Engineer: The target is an endonuclease/exonuclease/phosphatase domain-containing protein from the PACMAD clade of grasses: MNLSSILVWNARGLNNKARRDCVRETILSSRADIICLQETKVSDLFPHLLLSVCGSEFDKFLTLPADGTRGGILIDWKGVVCQAISSRVDNYSVSVQFAGHDGMNWWFTGVYGPQEDELKI

The starting design is a 69-residue minibinder: MPLLILITLPAGAQTIDITVTSDDGEKTITLPADSPIHITVEETDDDVTITITDENGETTIKIRRRRRR

Folding the sequences together gives this model.
Amino acid sequence: MNLSSILVWNARGLNNKARRDCVRETILSSRADIICLQETKVSDLFPHLLLSVCGSEFDKFLTLPADGTRGGILIDWKGVVCQAISSRVDNYSVSVQFAGHDGMNWWFTGVYGPQEDELKI
Amino acid sequence: MPLLILITLPAGAQTIDITVTSDDGEKTITLPADSPIHITVEETDDDVTITITDENGETTIKIRRRRRR
Repeated sequence: MNLSSILVWNARGLNNKARRDCVRETILSSRADIICLQETKVSDLFPHLLLSVCGSEFDKFLTLPADGTRGGILIDWKGVVCQAISSRVDNYSVSVQFAGHDGMNWWFTGVYGPQEDELKI
Repeated sequence: MPLLILITLPAGAQTIDITVTSDDGEKTITLPADSPIHITVEETDDDVTITITDENGETTIKIRRRRRR
């Protein structure tokens, strides 16, 4: 038996300290092993930002940087608990393949819908 | 045959789509994007149980494993 715990949240921007603190507290209380944050709205995820949001146990990550203030995806996980087999970053998605029970691996993917609203006005 | 969990936030949307794809097919649920979503993946020899929980409730998806033949 294998149990993986994932927290998914639309962070609505990580440039605000109060928001980062709220996200951090939620992550800690959830006891998740894998975090997927959508709409990070940051183009550079410096190590201190990752530490302030997710904490030191989440030492593995893959990110799709925001385009300006649009989008941004972070998948962050505890390397001690989860084994990543493979990963990909595409134009609008971030994917990690995790090792599963009895060698049955599984993919976890975050996608930010690119669509071109094209300024519908 | 691999299991895929896909988290999609459409641009401008207030909802997140969670799609679970396996040999048994594909199931998508749509949840509000404004609160945290908790997903558990429980794997046994016989099945995979995915539980998706938010502030409004819980949805369970069960996938039967076909590891023999």

Where does it sit?

Analyst: Binder strand 1 pairs through its backbone with the target stretch from Trp107 to Gly113, laying side chains against target Trp106, Phe108 and Val111. Binder strand 4 runs along target Asn2 to Val8 and ends near the target's His101 loop. Every structure and binding effect here is computed, not measured.

Engineer: The first trial changes the binder's leucine 6 to arginine, isoleucine 39 to tryptophan and arginine 65 to tryptophan. What happens?

Analyst: The design is predicted to bind far worse. Originally, binder Leu6 rests on target Thr109 and Val111, Ile39 on target Ile6, and Arg65 on target Met104. The variant cannot be placed reliably, so its contacts are unknown. Added bulk may disrupt the strand pairing.

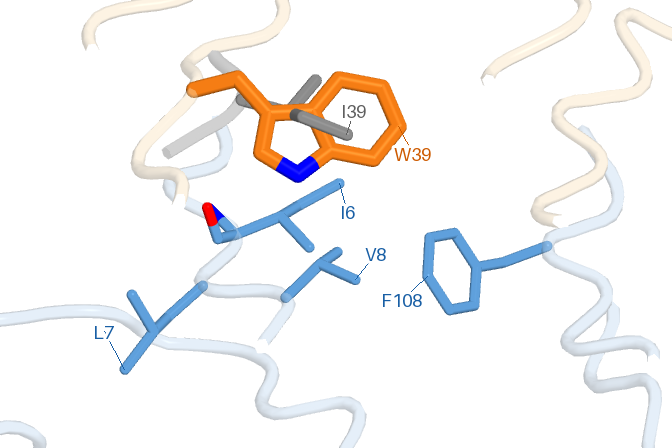
Isoleucine 39 to tryptophan, with the old side chain gray, the new one orange, and target Ile6, Leu7, Val8 and Phe108 blue. These views use one predicted model apiece and draw its polar contacts as dashes; the description keeps to bonds found in a majority of the models.

Engineer: Back on the starting design, what about leucine 4 to histidine and leucine 9 to alanine?

Analyst: Computed binding stays about level. Binder His4 keeps the contact with target Trp107 and adds a hydrogen bond to target Thr109, while the small Ala9 loses target Glu39, Tyr112 and Gly113. Gain and loss may cancel, and neither substitution is kept.

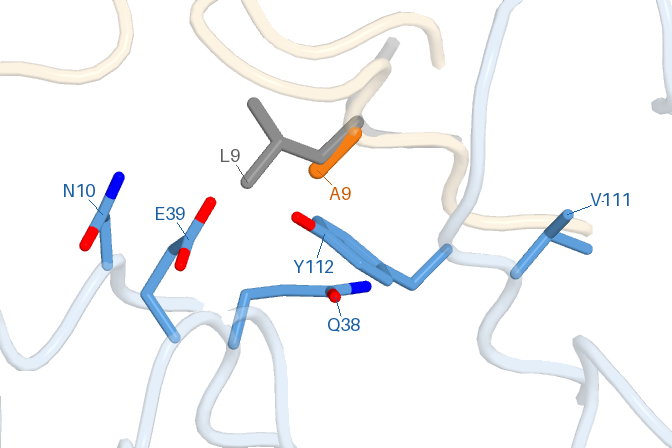
Leucine 9 to alanine, near target Gln38, Glu39 and Tyr112.

Engineer: And glutamate 43 to histidine with aspartate 45 to asparagine?

Analyst: Predicted affinity hardly moves, so the starting design stays. Binder residue 43 shifts from target Gly100 and His101 to Met104 and Trp106. Binder Asn45 removes a negative charge near target Asp102 but gives up the hydrogen bond to target His101, possibly an even trade.

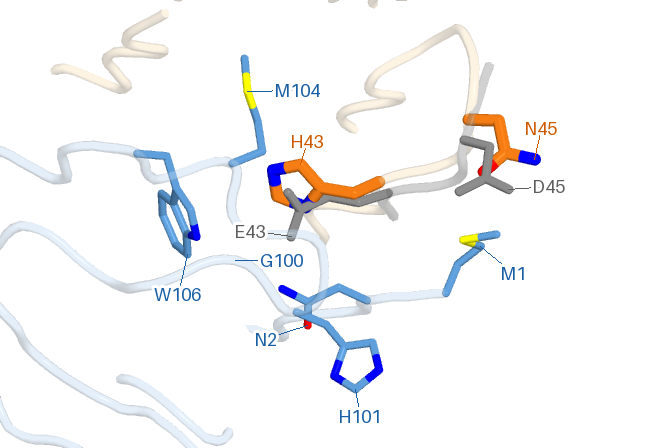
Glutamate 43 to histidine and aspartate 45 to asparagine, with target Asn2, His101, Met104 and Trp106.

Engineer: Next come leucine 9 to lysine and glutamate 43 to glutamine.

Analyst: This design is predicted to bind better and becomes the current lead. Like leucine, binder Lys9 lies against target Gln38, Glu39 and Tyr112, but its charged tip adds a salt bridge to Glu39. Binder Gln43 stays on the target's His101 loop, losing one hydrogen bond to target Asn2. The salt bridge is a plausible cause, though the two substitutions are not separated.

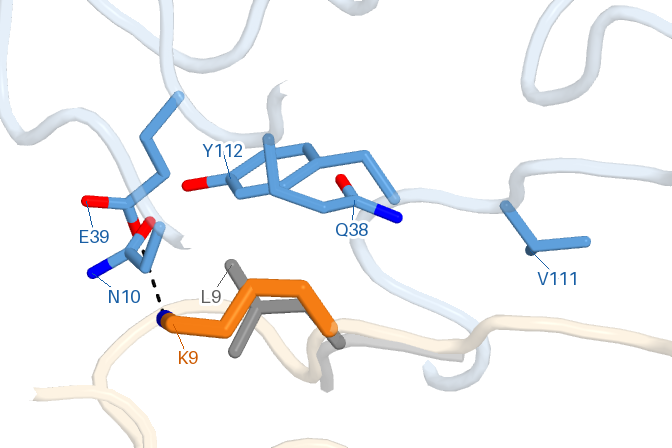
Leucine 9 to lysine, beside target Gln38, Glu39 and Tyr112.

Engineer: On that lead, what do isoleucine 37 to aspartate and histidine 38 to leucine do?

Analyst: Computed binding goes down, so both are dropped. Binder Asp37 keeps the backbone bond to target Val8 but puts a charge beside that hydrophobic residue. Binder Leu38 loses histidine's hydrogen bond to target Ser5 and only grazes the surface. Either could be costly.

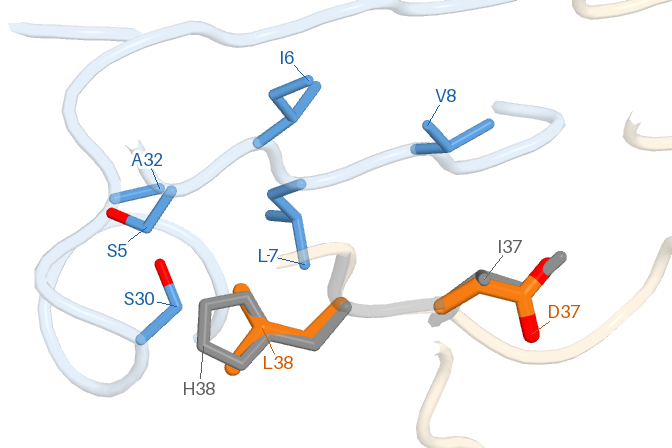
Histidine 38 to leucine and isoleucine 37 to aspartate, with target Ser5, Leu7, Val8 and Ser30.

Engineer: How about leucine 4 to arginine, threonine 8 to arginine and serine 35 to glutamine?

Analyst: Together they are expected to enhance affinity, and all three join the current lead. Binder Arg4 still covers target Trp107 and now hydrogen-bonds to target Thr109. Binder Arg8 stays on target Val111 and reaches the backbone of target Gly113. Binder Gln35, like the serine, only brushes target Trp9. Arginine may suit this strand because its long stem preserves packing while its tip finds a polar partner.

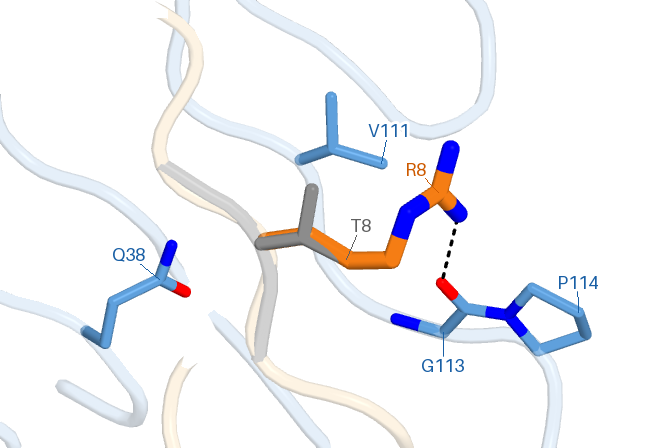
Threonine 8 to arginine, near target Val111, Gly113 and Pro114.

Engineer: What follows from isoleucine 16 to valine, threonine 28 to valine and aspartate 46 to glutamate?

Analyst: The variant is predicted to bind worse than the current lead. Binder residue 16 only skims the target before and after, and the other two make no lasting contact. The effect may be indirect, since binder Lys9 loses its packing against target Tyr112 and its backbone bond to target Gly113.

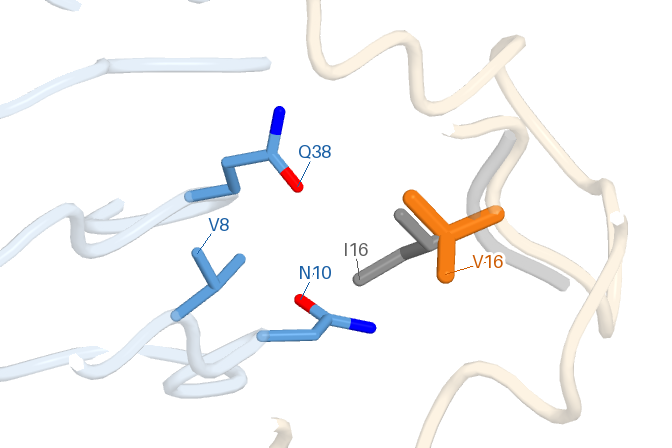
Isoleucine 16 to valine, with target Val8, Asn10 and Gln38.

Engineer: Suppose isoleucine 16 to valine comes with proline 10 to alanine and isoleucine 37 to tyrosine.

Analyst: That is expected to reduce affinity. Binder Tyr37 adds packing against target Val8, but binder Ile7 loses its own contact there, and binder Lys9 packs less well around target Gln38 and Glu39. Binder positions 10 and 16 remain peripheral. The ring may compete with Ile7, or removing proline may loosen the loop after strand 1.

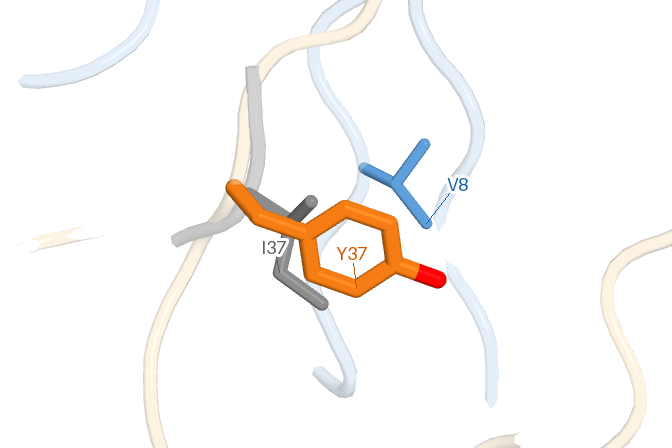
Isoleucine 37 to tyrosine, beside target Val8.

Engineer: What about leucine 6 to glutamine, isoleucine 16 to threonine and histidine 38 to leucine?

Analyst: Computed binding goes down. Binder Gln6 still meets target Thr109 and Val111, though a polar amide probably suits valine less than leucine does. In the current lead, binder His38 rests against target Leu7 and Ser30, a fit that Leu38 largely loses. Binder Thr16 makes only a glancing contact.

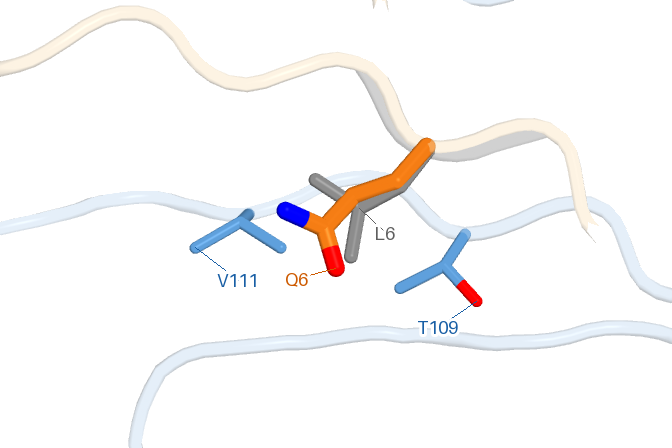
Leucine 6 to glutamine, against target Thr109 and Val111.

Engineer: The next trial takes lysine 9 to leucine, arginine 65 to leucine and arginine 68 to lysine.

Analyst: It is predicted to bind worse. Binder Leu9 preserves the packing but cannot form the salt bridge to target Glu39. Likewise, binder Leu65 stays on target Met104 but loses the hydrogen bond to the target's His101 backbone. Binder residue 68 has no stable contact either way, so the lost polar interactions are the likelier explanation.

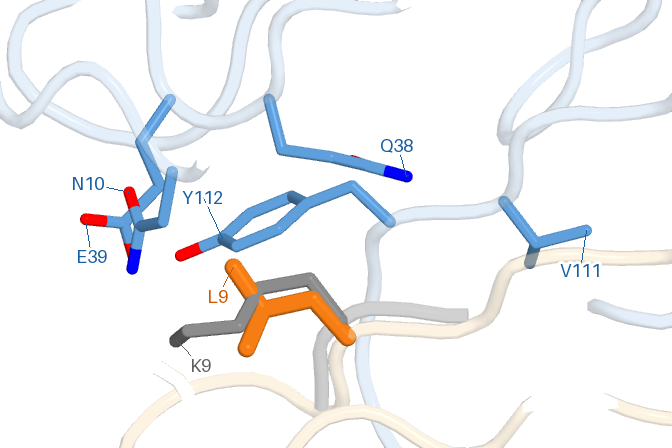
Lysine 9 to leucine, among target Asn10, Gln38, Glu39 and Tyr112.

Engineer: And leucine 6 to methionine, arginine 8 to leucine and alanine 13 to valine?

Analyst: Expected affinity is about the same, and the current lead stands. Binder Met6 covers target Thr109 and Val111 as leucine does, while binder residue 13 stays out of the interface. Binder Leu8 keeps target Val111 but loses the hydrogen bond to target Gly113. That bond may be dispensable, or offset by a new backbone bond from binder Ala11 to the same glycine.

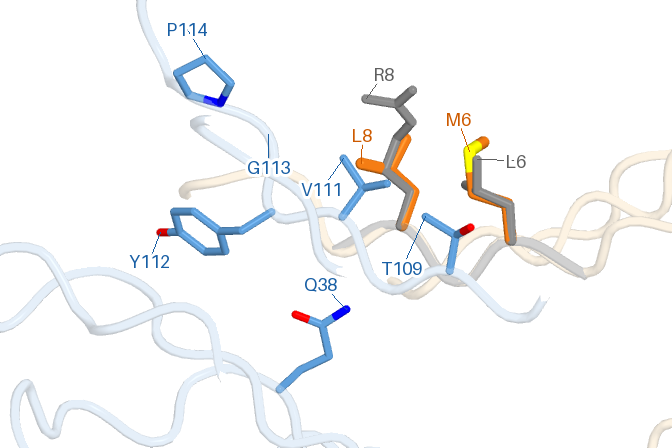
Arginine 8 to leucine and leucine 6 to methionine, with target Thr109, Val111 and Gly113.

Engineer: What comes of arginine 8 to asparagine, lysine 9 to leucine and arginine 65 to leucine?

Analyst: These are expected to reduce affinity. Most packing survives, but each position loses a polar partner on the target: the Gly113 backbone, the Glu39 side chain and the His101 backbone, respectively. This suggests that packing alone does not replace those interactions, although their individual worth is unresolved.

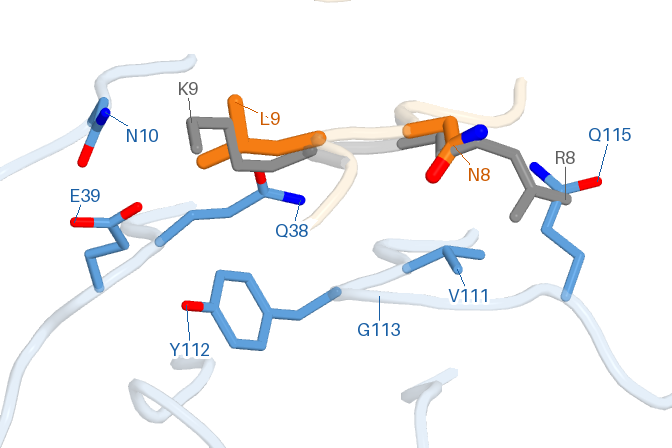
Lysine 9 to leucine and arginine 8 to asparagine, near target Glu39, Val111 and Gly113.

Engineer: How do isoleucine 5 to threonine, aspartate 17 to lysine and valine 41 to histidine fare?

Analyst: Computed binding goes down. Binder Ile5 lies against target Trp106 and Phe108 and pairs with the backbone of target Trp107 and Thr109, whereas Thr5 holds none of these. Binder Lys17, on strand 2, now pairs with target Thr109, suggesting a rearranged interface. Binder His41 keeps valine's contacts with target Ser4 and Trp106.

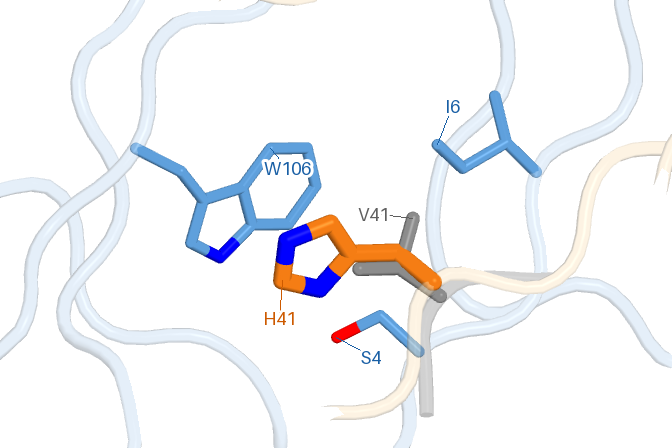
Valine 41 to histidine, with target Ser4, Ile6 and Trp106.

Engineer: Consider isoleucine 7 to phenylalanine, proline 10 to glutamate and alanine 33 to tyrosine.

Analyst: The combination is predicted to bind worse. Binder Tyr33 gains packing and hydrogen bonds around target Trp9, Asn10 and Gln38, and binder Glu10 stays marginal. Binder Phe7 still meets target Val8 and Phe108, but its backbone bond to target Gln38 disappears, and binder Ile5 comes off Phe108. The added rings may crowd strand 1 enough to outweigh the new contacts.

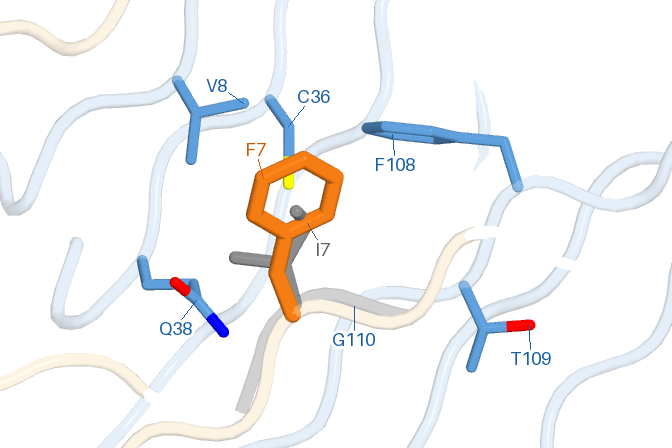
Isoleucine 7 to phenylalanine, among target Val8, Gln38 and Phe108.

Engineer: What about isoleucine 7 to alanine with aspartate 54 to asparagine?

Analyst: The pair is expected to reduce affinity. Binder Ala7 retains isoleucine's partners, including target Val8 and Phe108, but a methyl group presumably fills that hydrophobic space less well. Binder Lys9 also slips off target Gln38, and binder Ala11 off target Tyr112. Binder residue 54 has no persistent contact in either form.

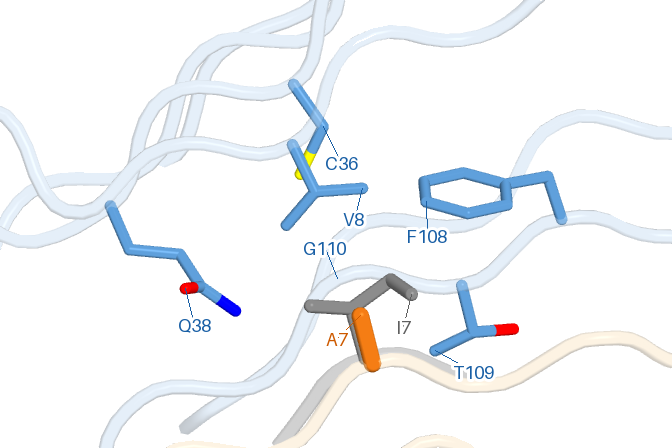
Isoleucine 7 to alanine, among target Val8, Cys36 and Phe108.

Engineer: And leucine 3 to methionine with arginine 68 to glutamate?

Analyst: Computed binding is essentially unchanged, so neither is adopted. Binder Met3, another flexible hydrophobic residue, reproduces leucine's packing against target Trp106 and its backbone bond to target Trp107. The charge reversal falls in the binder's tail, at a position with no settled target contact.

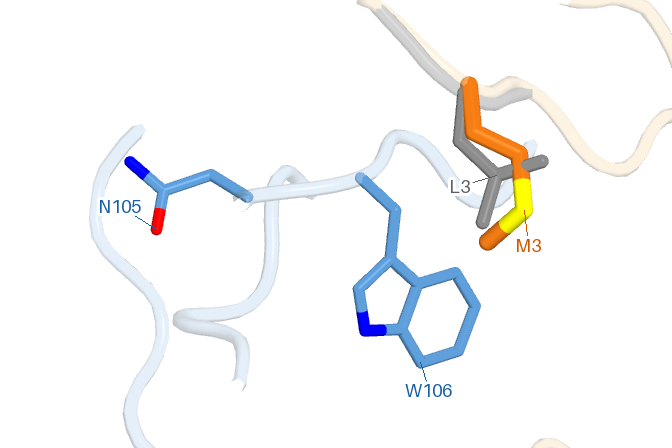
Leucine 3 to methionine, beside target Asn105 and Trp106.

Engineer: What happens with leucine 6 to valine and glutamine 35 to leucine?

Analyst: This variant is predicted to bind worse. Binder Val6 touches target Thr109 but no longer Val111, which both leucine and methionine reach. Binder Leu35 remains at the fringe, near target Val8 and Trp9, so the shorter side chain at position 6 seems the likelier cause.

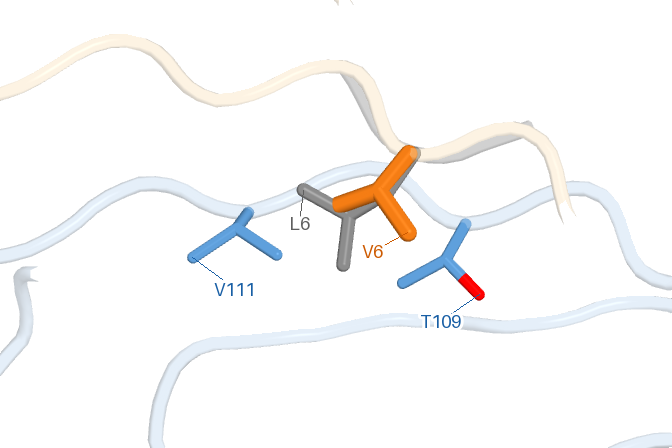
Leucine 6 to valine, with target Thr109 and Val111.

Engineer: How about lysine 9 to glutamine, isoleucine 37 to tyrosine and glutamate 42 to leucine?

Analyst: Computed binding goes down. Binder Gln9 hydrogen-bonds to target Asn10 but loses the salt bridge and the packing against target Gln38 and Glu39. Binder Tyr37 keeps the backbone bond to target Val8, and binder Leu42 adds contact with target Met1. The missing charge may matter, though Tyr37 also appears in an earlier variant with weaker predicted binding.

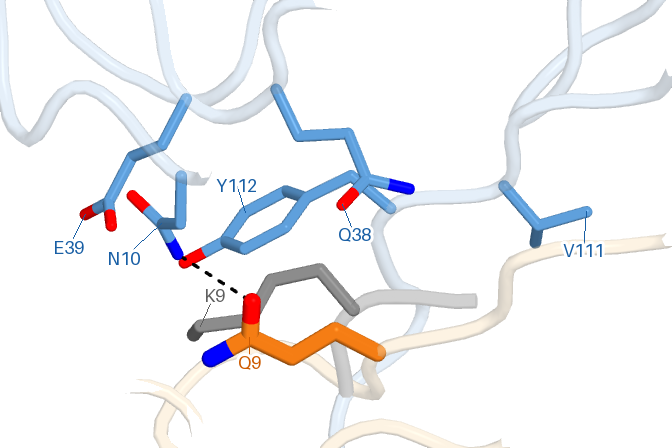
Lysine 9 to glutamine, near target Asn10, Gln38, Glu39 and Tyr112.

Engineer: Which design comes out best overall?

Analyst: The current lead, which is predicted to bind better than the start. It carries leucine 4 to arginine, threonine 8 to arginine, leucine 9 to lysine, serine 35 to glutamine and glutamate 43 to glutamine: MPLRILIRKPAGAQTIDITVTSDDGEKTITLPADQPIHITVEQTDDDVTITITDENGETTIKIRRRRRR

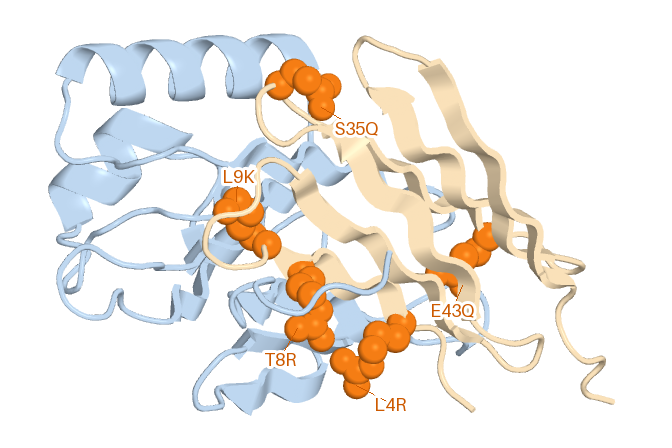
The whole final complex, with the target pale blue, the binder pale orange and side chains that differ from the start as orange spheres.

Engineer: So what does this target want from a binder?

Analyst: The predictions favor two strands paired with the target's backbone, and a hydrophobic center on strand 1. Binder Ile5 and Ile7 cover target Trp106, Phe108 and Val8, while leucine or methionine at position 6 reaches target Val111. Position 3 also accepts leucine or methionine. On strand 4, the favored design retains Ile37, His38, Ile39 and Val41.

Around that center, the predictions favor long side chains that both pack and make polar contacts: above all binder Lys9 against target Glu39, along with Arg4 at target Thr109 and Arg65 at target His101. Position 8 appears to take arginine or leucine.

They disfavor shortening positions 5 to 7 or making 5 or 6 polar, putting aromatic rings at 7, 37 or 39, placing aspartate at 37 or leucine at 38, and removing the charges at 9 and 65. Because every trial combines substitutions, each of these preferences remains an inference.